# Side-chain replacements in a nanobody against a UspA domain-containing protein

Target, a UspA domain-containing protein from Clostridiales bacterium: MNKILIPIDQSEHSMKSFEYADQLYEKYQSEITVLNVQKKVYDGDKPADEILKRAEEYFNRREIPVVLRAEKTNDIAEKILEISEKDGFDLIIMTSHGMNAGKRLRLGSVTNKVVYHVKTPILVVK

Starting nanobody and first parent, numbered sequentially rather than by an antibody scheme: QVQLVESGGGSVQAGGSLRLSCAASGSIFSRLNMGWYRQAPGKQRELVAAIRPSGRTKYADFVKGRFTISRDNAKNTVYLQMNSLKPEDTAVYYCKAVETVTYSGGAIGAYWGQGTQVTVSS

Computed backbone of the complex, before any changes:
Amino acid sequence: MNKILIPIDQSEHSMKSFEYADQLYEKYQSEITVLNVQKKVYDGDKPADEILKRAEEYFNRREIPVVLRAEKTNDIAEKILEISEKDGFDLIIMTSHGMNAGKRLRLGSVTNKVVYHVKTPILVVK
Amino acid sequence: QVQLVESGGGSVQAGGSLRLSCAASGSIFSRLNMGWYRQAPGKQRELVAAIRPSGRTKYADFVKGRFTISRDNAKNTVYLQMNSLKPEDTAVYYCKAVETVTYSGGAIGAYWGQGTQVTVSS
């Protein structure tokens, strides 16, 4: 388990993904990339650097190496799939929840699209 | 840019000891995650030991207390003390350094030394 990709959005659900990556780093010294992908046109999201700050704080405090990456695109799920394949990731860790309201959320639309098309092993955390 | 130079390899009889050294330059050593990996002929490169900036260590299961990783931040050097060596420890040993945080699109800041040969004869 060499390379781990963690796509995140501005929701509060990312902590479980970081915890699993922490455990994998402890065991395998995995390379961790935290990725924020946003749509080019709409800017209702927080700036990518603000979203990625949570990951920086989590991993830096624990002395775990991390790559913080931001992308803008017209199709978020496609960009995640493209990066996972072209950059040779061995595992994707995503949350089951997106930015949808309520506690009874289904898989977020991005996670659902990634799961349907992905060729890389994926861990969906709740 | 981080440059890594390993030394201390060589030939030793089973049961013997060797101390590997890896001198680092080109970055703030005290902030680097350091590690030793090994690769025997026909095998995949595998972790031997790692040490975080804080000094927290991790060992592969096959080490079983025989090896000790340490760091000297004043000398920008990481060490691997290898005791009770066995013929199956024969491999090229590589030093690895990893930067803690890398921003934007880049690959992780990971650097490898050229390797030093360790040969353990029965």

All structures and binding outcomes here were computed, and none was measured in an experiment.

## V101->Y, Y103->L and S104->N

Following V101->Y, Y103->L and S104->N in CDR3, the nanobody was predicted to bind more weakly than the parent. Whereas V101 had touched only target N60, Y101 also reached V66 and hydrogen-bonded to E56. L103 settled against target L68, but N104 lost the bond between its own backbone and that of L68. That loss may have outweighed the added packing, and the parent was kept.

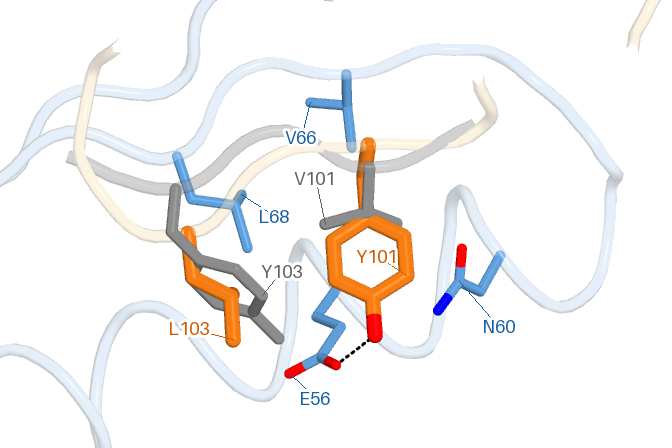
V101->Y and Y103->L beside target E56, N60, V66 and L68, with old side chains gray, new ones orange and target residues blue. Throughout, dashed lines are the polar contacts of just the one model drawn; the description keeps to bonds found in a majority of the models.

## Y103->L and G106->L

For Y103->L with G106->L, the prediction was essentially unchanged binding. The old residues had only grazed the target, whereas L103 rested on its L68 and L106 on its R69. Extra nonpolar contact along this stretch brought no evident benefit, so neither leucine was retained.

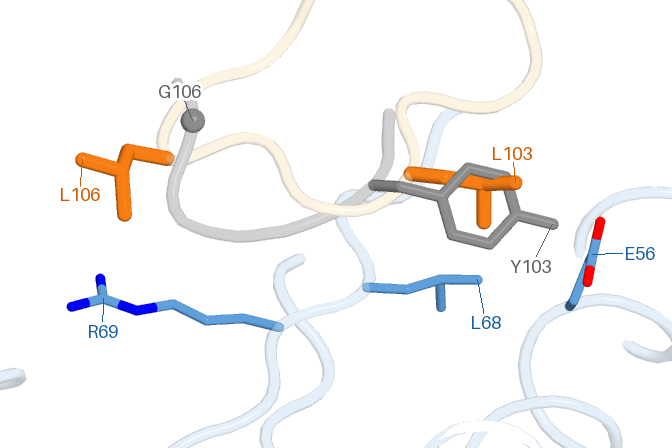
Y103->L and G106->L near target E56, L68 and R69.

## R52->K

With R52->K in CDR2, predicted affinity fell, and the arginine stayed. Lysine preserved the salt bridge to target E26, the hydrogen bond to the R62 backbone and the contact with E63, but no longer lay against Y25. Charge alone therefore seemed insufficient. Arginine's broad, flat end probably suited the neighboring aromatic ring better than lysine's compact amine.

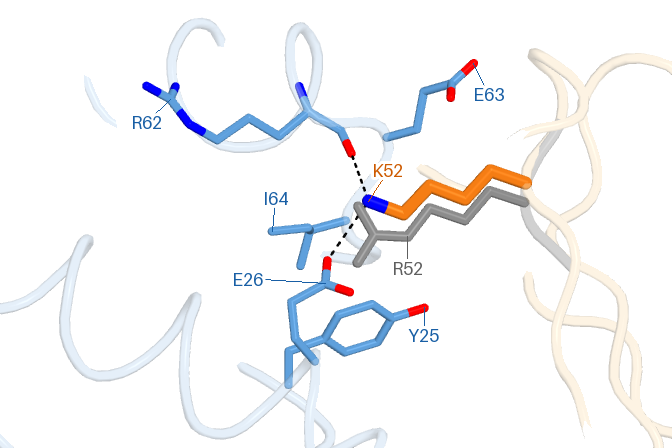
R52->K among target Y25, E26, R62, E63 and I64.

## P53->L

When P53->L was introduced, the predicted result was much looser binding, and the variant was dropped. The CDR2 proline had rested against target E63, but the leucine variant could not be placed reliably, leaving no new contacts to compare. Leucine may have been too bulky, or the loop may have needed proline's rigidity.

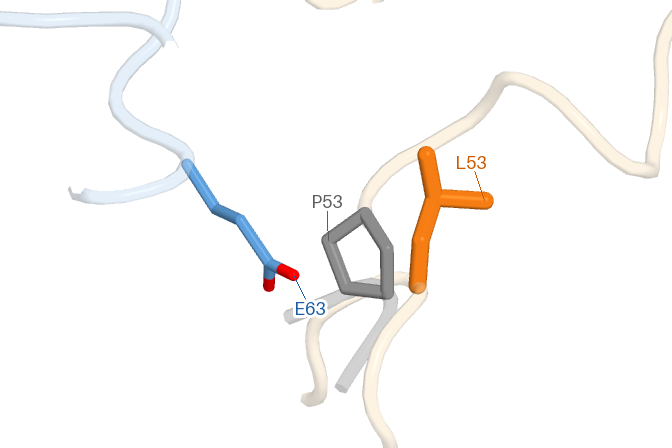
P53->L beside target E63.

## E99->Q and S104->R

The E99->Q and S104->R variant roughly kept the parent's predicted affinity and was not adopted. CDR3 position 99 skimmed target P65 with either side chain. Position 104 gave up its backbone hydrogen bond to target L68 and formed a salt bridge with E56, so one interaction may have compensated for the other.

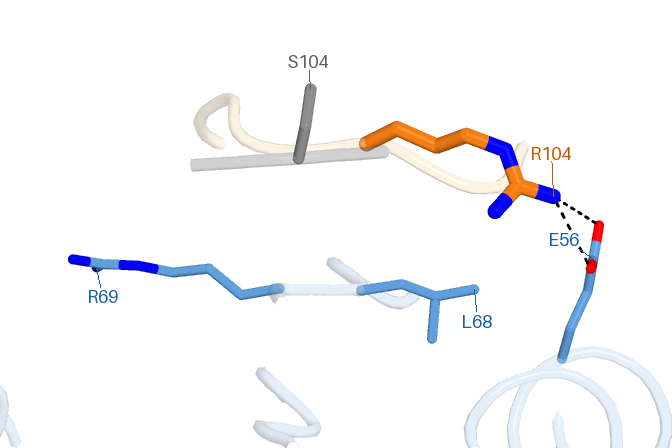
S104->R near target E56, L68 and R69.

## R56->H and G105->Y

Following R56->H and G105->Y, the nanobody was expected to bind about as strongly as before, and the parent stood. In CDR2, histidine offered target E26 a hydrogen bond in place of arginine's salt bridge, perhaps an adequate substitute. In CDR3, glycine had brushed target R69, and the much larger tyrosine merely brushed R69 and E71.

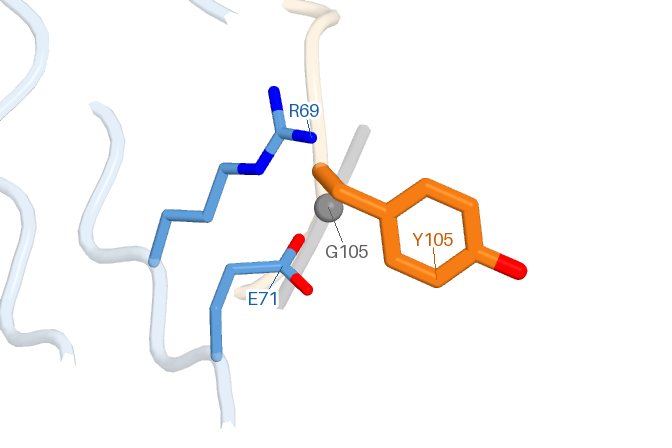
G105->Y near target R69 and E71.

## V98->W

For V98->W, the prediction was sharply reduced binding, so valine remained. This CDR3 residue had sat against target P65, and with tryptophan no dependable bound arrangement emerged. A plausible reading was that the space beside the target proline could not hold a large double ring.

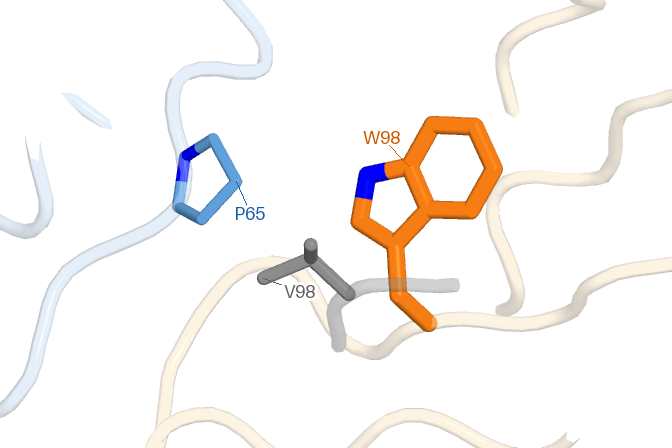
V98->W beside target P65.

## V98->L and V101->I

With V98->L and V101->I, computed affinity dropped, and the pair was set aside. L98 still met target P65, but I101 lost valine's contact with N60 and only skimmed V66. Elsewhere, binder A50 gained contact with target Q29 while binder R52 lost its packing against E63. Each replacement added just one carbon, yet together they seemed to disturb the fit beyond CDR3.

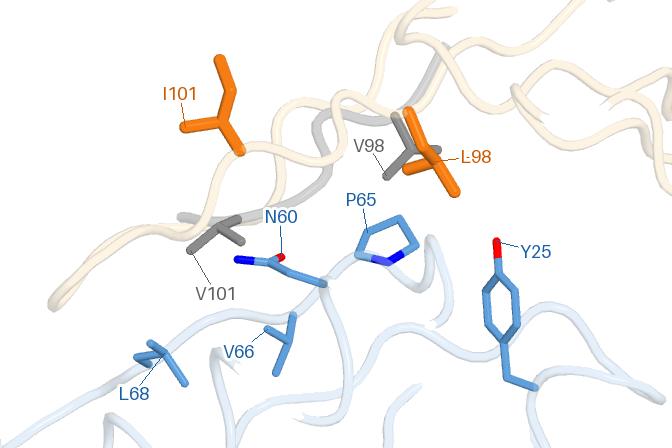
V98->L and V101->I with target Y25, N60, P65, V66 and L68.

## V98->G, T100->L and G109->P

Introducing V98->G, T100->L and G109->P gave far looser predicted binding and no trustworthy model of the complex. In the parent, which was retained, V98 touched target P65, T100 paired with the V66 backbone and G109 had no stable partner. Glycine might have removed useful packing, or proline might have distorted CDR3, but the three effects could not be separated.

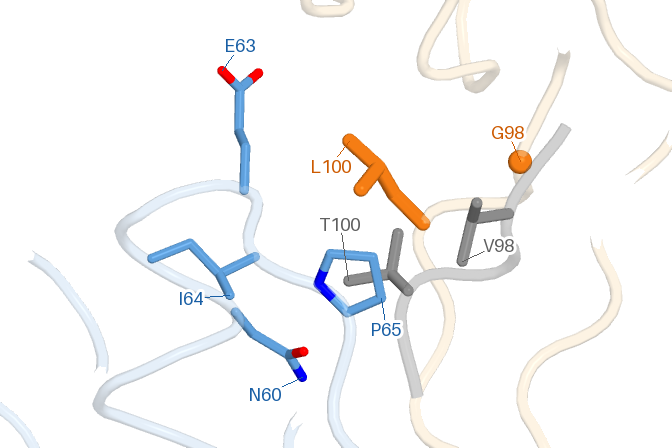
V98->G and T100->L near target N60, E63, I64 and P65.

## S54->D, G105->K and I108->V

The S54->D, G105->K and I108->V variant lost predicted affinity and was discarded. In CDR2, D54 kept its backbone hydrogen bond to target E63 but replaced serine's side-chain bond with a negative charge close to that glutamate. Binder R52 also stopped packing against E63.

In CDR3, K105 gained a backbone hydrogen bond to target R69, while the shorter V108 held E31 and V67 but lost P65. Both charge repulsion and reduced packing could have contributed.

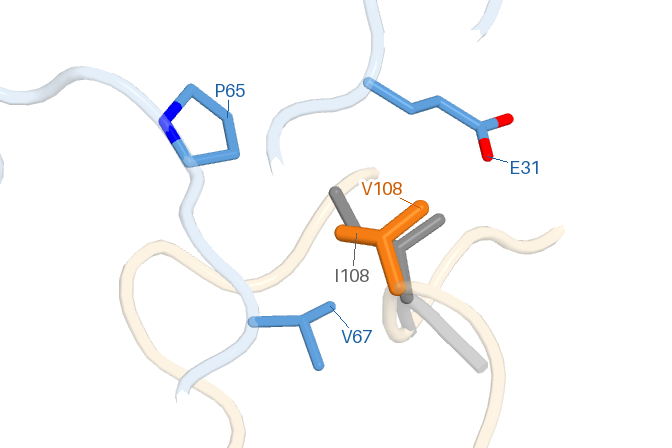
I108->V beside target E31, P65 and V67.

## T100->L and G105->T

Following T100->L and G105->T, the nanobody was predicted to bind more strongly, and this variant became the parent. L100 preserved the backbone pairing with target V66 and added packing against E63 and P65. Position 105, formerly just grazing target R69, now hydrogen-bonded to it through the binder backbone.

Either replacement could have helped, since both added contacts while the existing pairing survived. The result also suggested that T100->L alone had not caused the earlier setback with V98->G and G109->P.

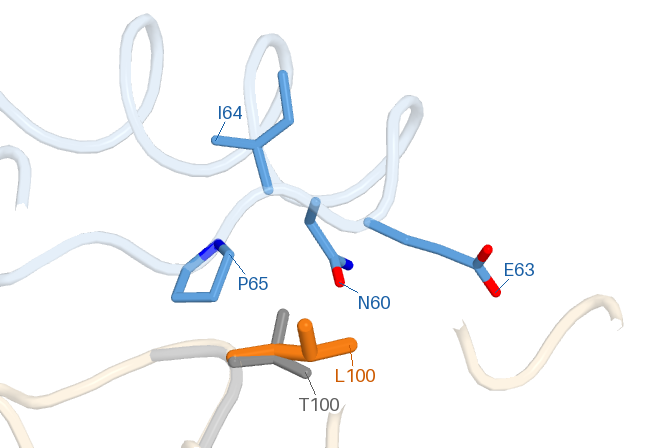
T100->L near target N60, E63, I64 and P65.

## P53->A, Y103->R and S104->A

For P53->A, Y103->R and S104->A, the prediction was greatly reduced binding, and none was kept. A53 still touched target E63. Y103, which in this parent hydrogen-bonded to target E56 and leaned on L68, gave way to an arginine with only an E56 salt bridge. A104 lost the backbone bond to target L68, and binder N33 lost contact with P65. A weaker hold on L68 and a more flexible CDR2 were both possible causes.

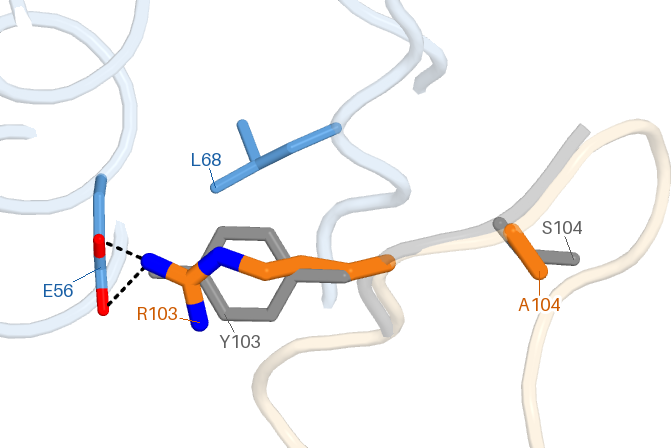
Y103->R and S104->A beside target E56 and L68.

## T102->Q

With T102->Q, modelled affinity stayed about where it was, and so did the parent. Like threonine, glutamine made backbone hydrogen bonds with target V66 and L68 and lay against V67. Binder V101 regained contact with target N60, to little effect. Position 102 appeared to work largely through its main chain, which could explain why it accepted a longer polar residue.

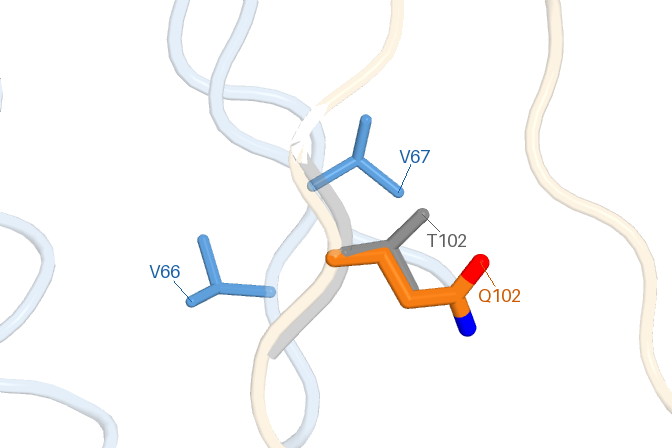
T102->Q beside target V66 and V67.

## S54->W and E99->D

When S54->W and E99->D were introduced, predicted binding became much looser, with no reliable placement on the target. S54 had made two hydrogen bonds to target E63, whereas E99 had hardly touched P65. Crowding by tryptophan was thus the likelier explanation, although it was not tested alone. Both replacements were rejected.

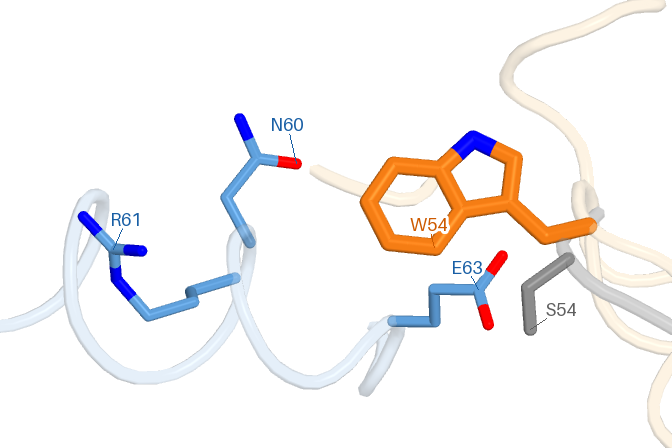
S54->W near target N60, R61 and E63.

## N33->V

The N33->V variant gained predicted affinity and became the parent, carrying L100 and T105 with it. The CDR1 asparagine had hydrogen-bonded to target Y25 and the E63 backbone while touching P65. Valine kept only the P65 contact, so the contacts alone did not explain the gain. Burying an amide costs it favorable interactions with water, and a nonpolar group may simply have suited the proline ring better.

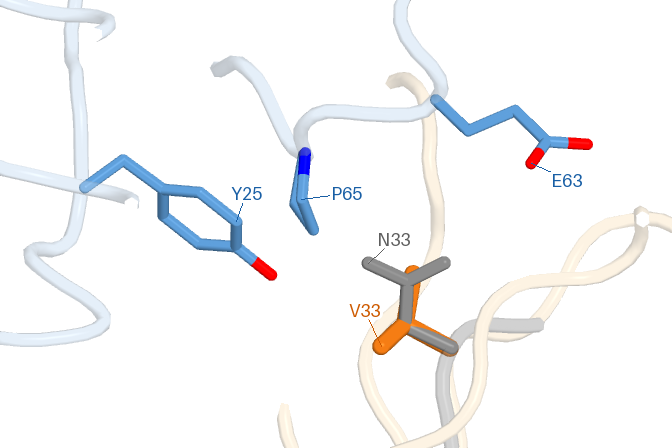
N33->V beside target Y25, E63 and P65.

## T102->V and G109->N

Following T102->V and G109->N, the nanobody was expected to bind more weakly, so the parent was kept. V102 preserved the backbone bonds to target V66 and L68 but lost its packing against V67, which N109 now touched. Binder V101 gained contacts with target E56 and N60, while binder I108 lost P65. The rearranged packing seemed less favorable, though neither replacement could be singled out.

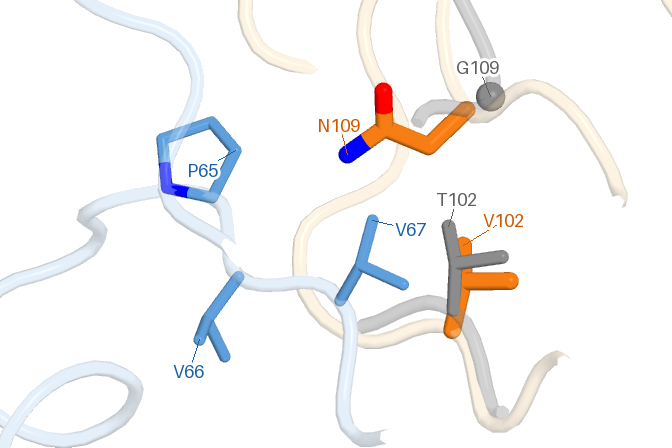
T102->V and G109->N near target P65, V66 and V67.

## V98->A, E99->P and V101->T

For V98->A, E99->P and V101->T, the prediction was enhanced binding, and all three were carried forward. A98 still rested on target P65, and P99, like the glutamate before it, made only glancing contact. T101 kept valine's packing against target L68, added packing against E56 and hydrogen-bonded to E56 and N60.

Elsewhere, binder R31 gained a hydrogen bond to target N60 and binder K58 reached Q29, while binder L100, Y103 and I108 lost packing against target P65, E56 and E31, respectively. Threonine's hydroxyl plausibly suited the polar face of the target helix, and proline may have stiffened CDR3, but no replacement was tested separately.

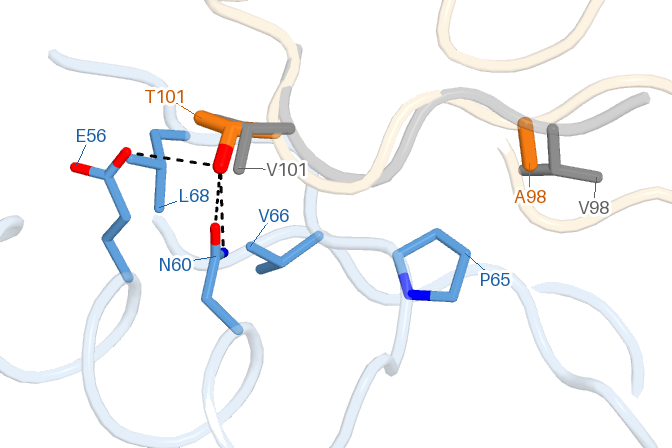
V98->A and V101->T with target E56, N60, P65, V66 and L68.

## The resulting design and the target's preferences

The best design overall was predicted to bind far better than the starting nanobody, and its interface was modelled with confidence. It combined N33->V, V98->A, E99->P, T100->L, V101->T and G105->T.

Final sequence: QVQLVESGGGSVQAGGSLRLSCAASGSIFSRLVMGWYRQAPGKQRELVAAIRPSGRTKYADFVKGRFTISRDNAKNTVYLQMNSLKPEDTAVYYCKAAPLTTYSTGAIGAYWGQGTQVTVSS

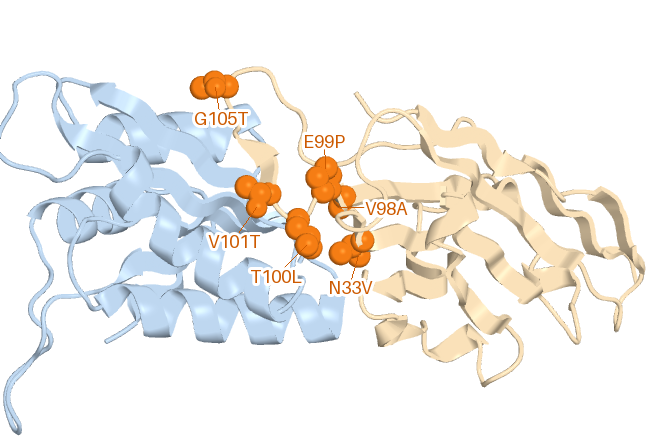
The whole final complex, with the target pale blue, the binder pale orange and side chains that differ from the start as orange spheres.

The predictions favored a CDR3 that paired its backbone, at positions 100, 102 and 104, with the target strand at V66 and L68. Along it, they favored leucine at 100 and threonine at 101, each as part of a combination, with tyrosine retained at 103 against target E56 and L68. Binder position 102 accepted either threonine or glutamine. Beside target P65, small nonpolar side chains fared best: valine at binder position 33, and alanine or valine at 98.

In CDR2, the predictions favored keeping arginine at 52 for target Y25 and E26, proline at 53 and serine at 54 for target E63, and a positive or hydrogen-bonding residue at 56 for target E26. Binder R31, L47, K58 and K96 completed the interface, the last through a salt bridge with target E31.

The predictions disfavored variants that put bulk at binder positions 53, 54 or 98, placed a negative charge beside target E63, or broke the backbone pairing with target L68 without a compensating interaction such as a salt bridge.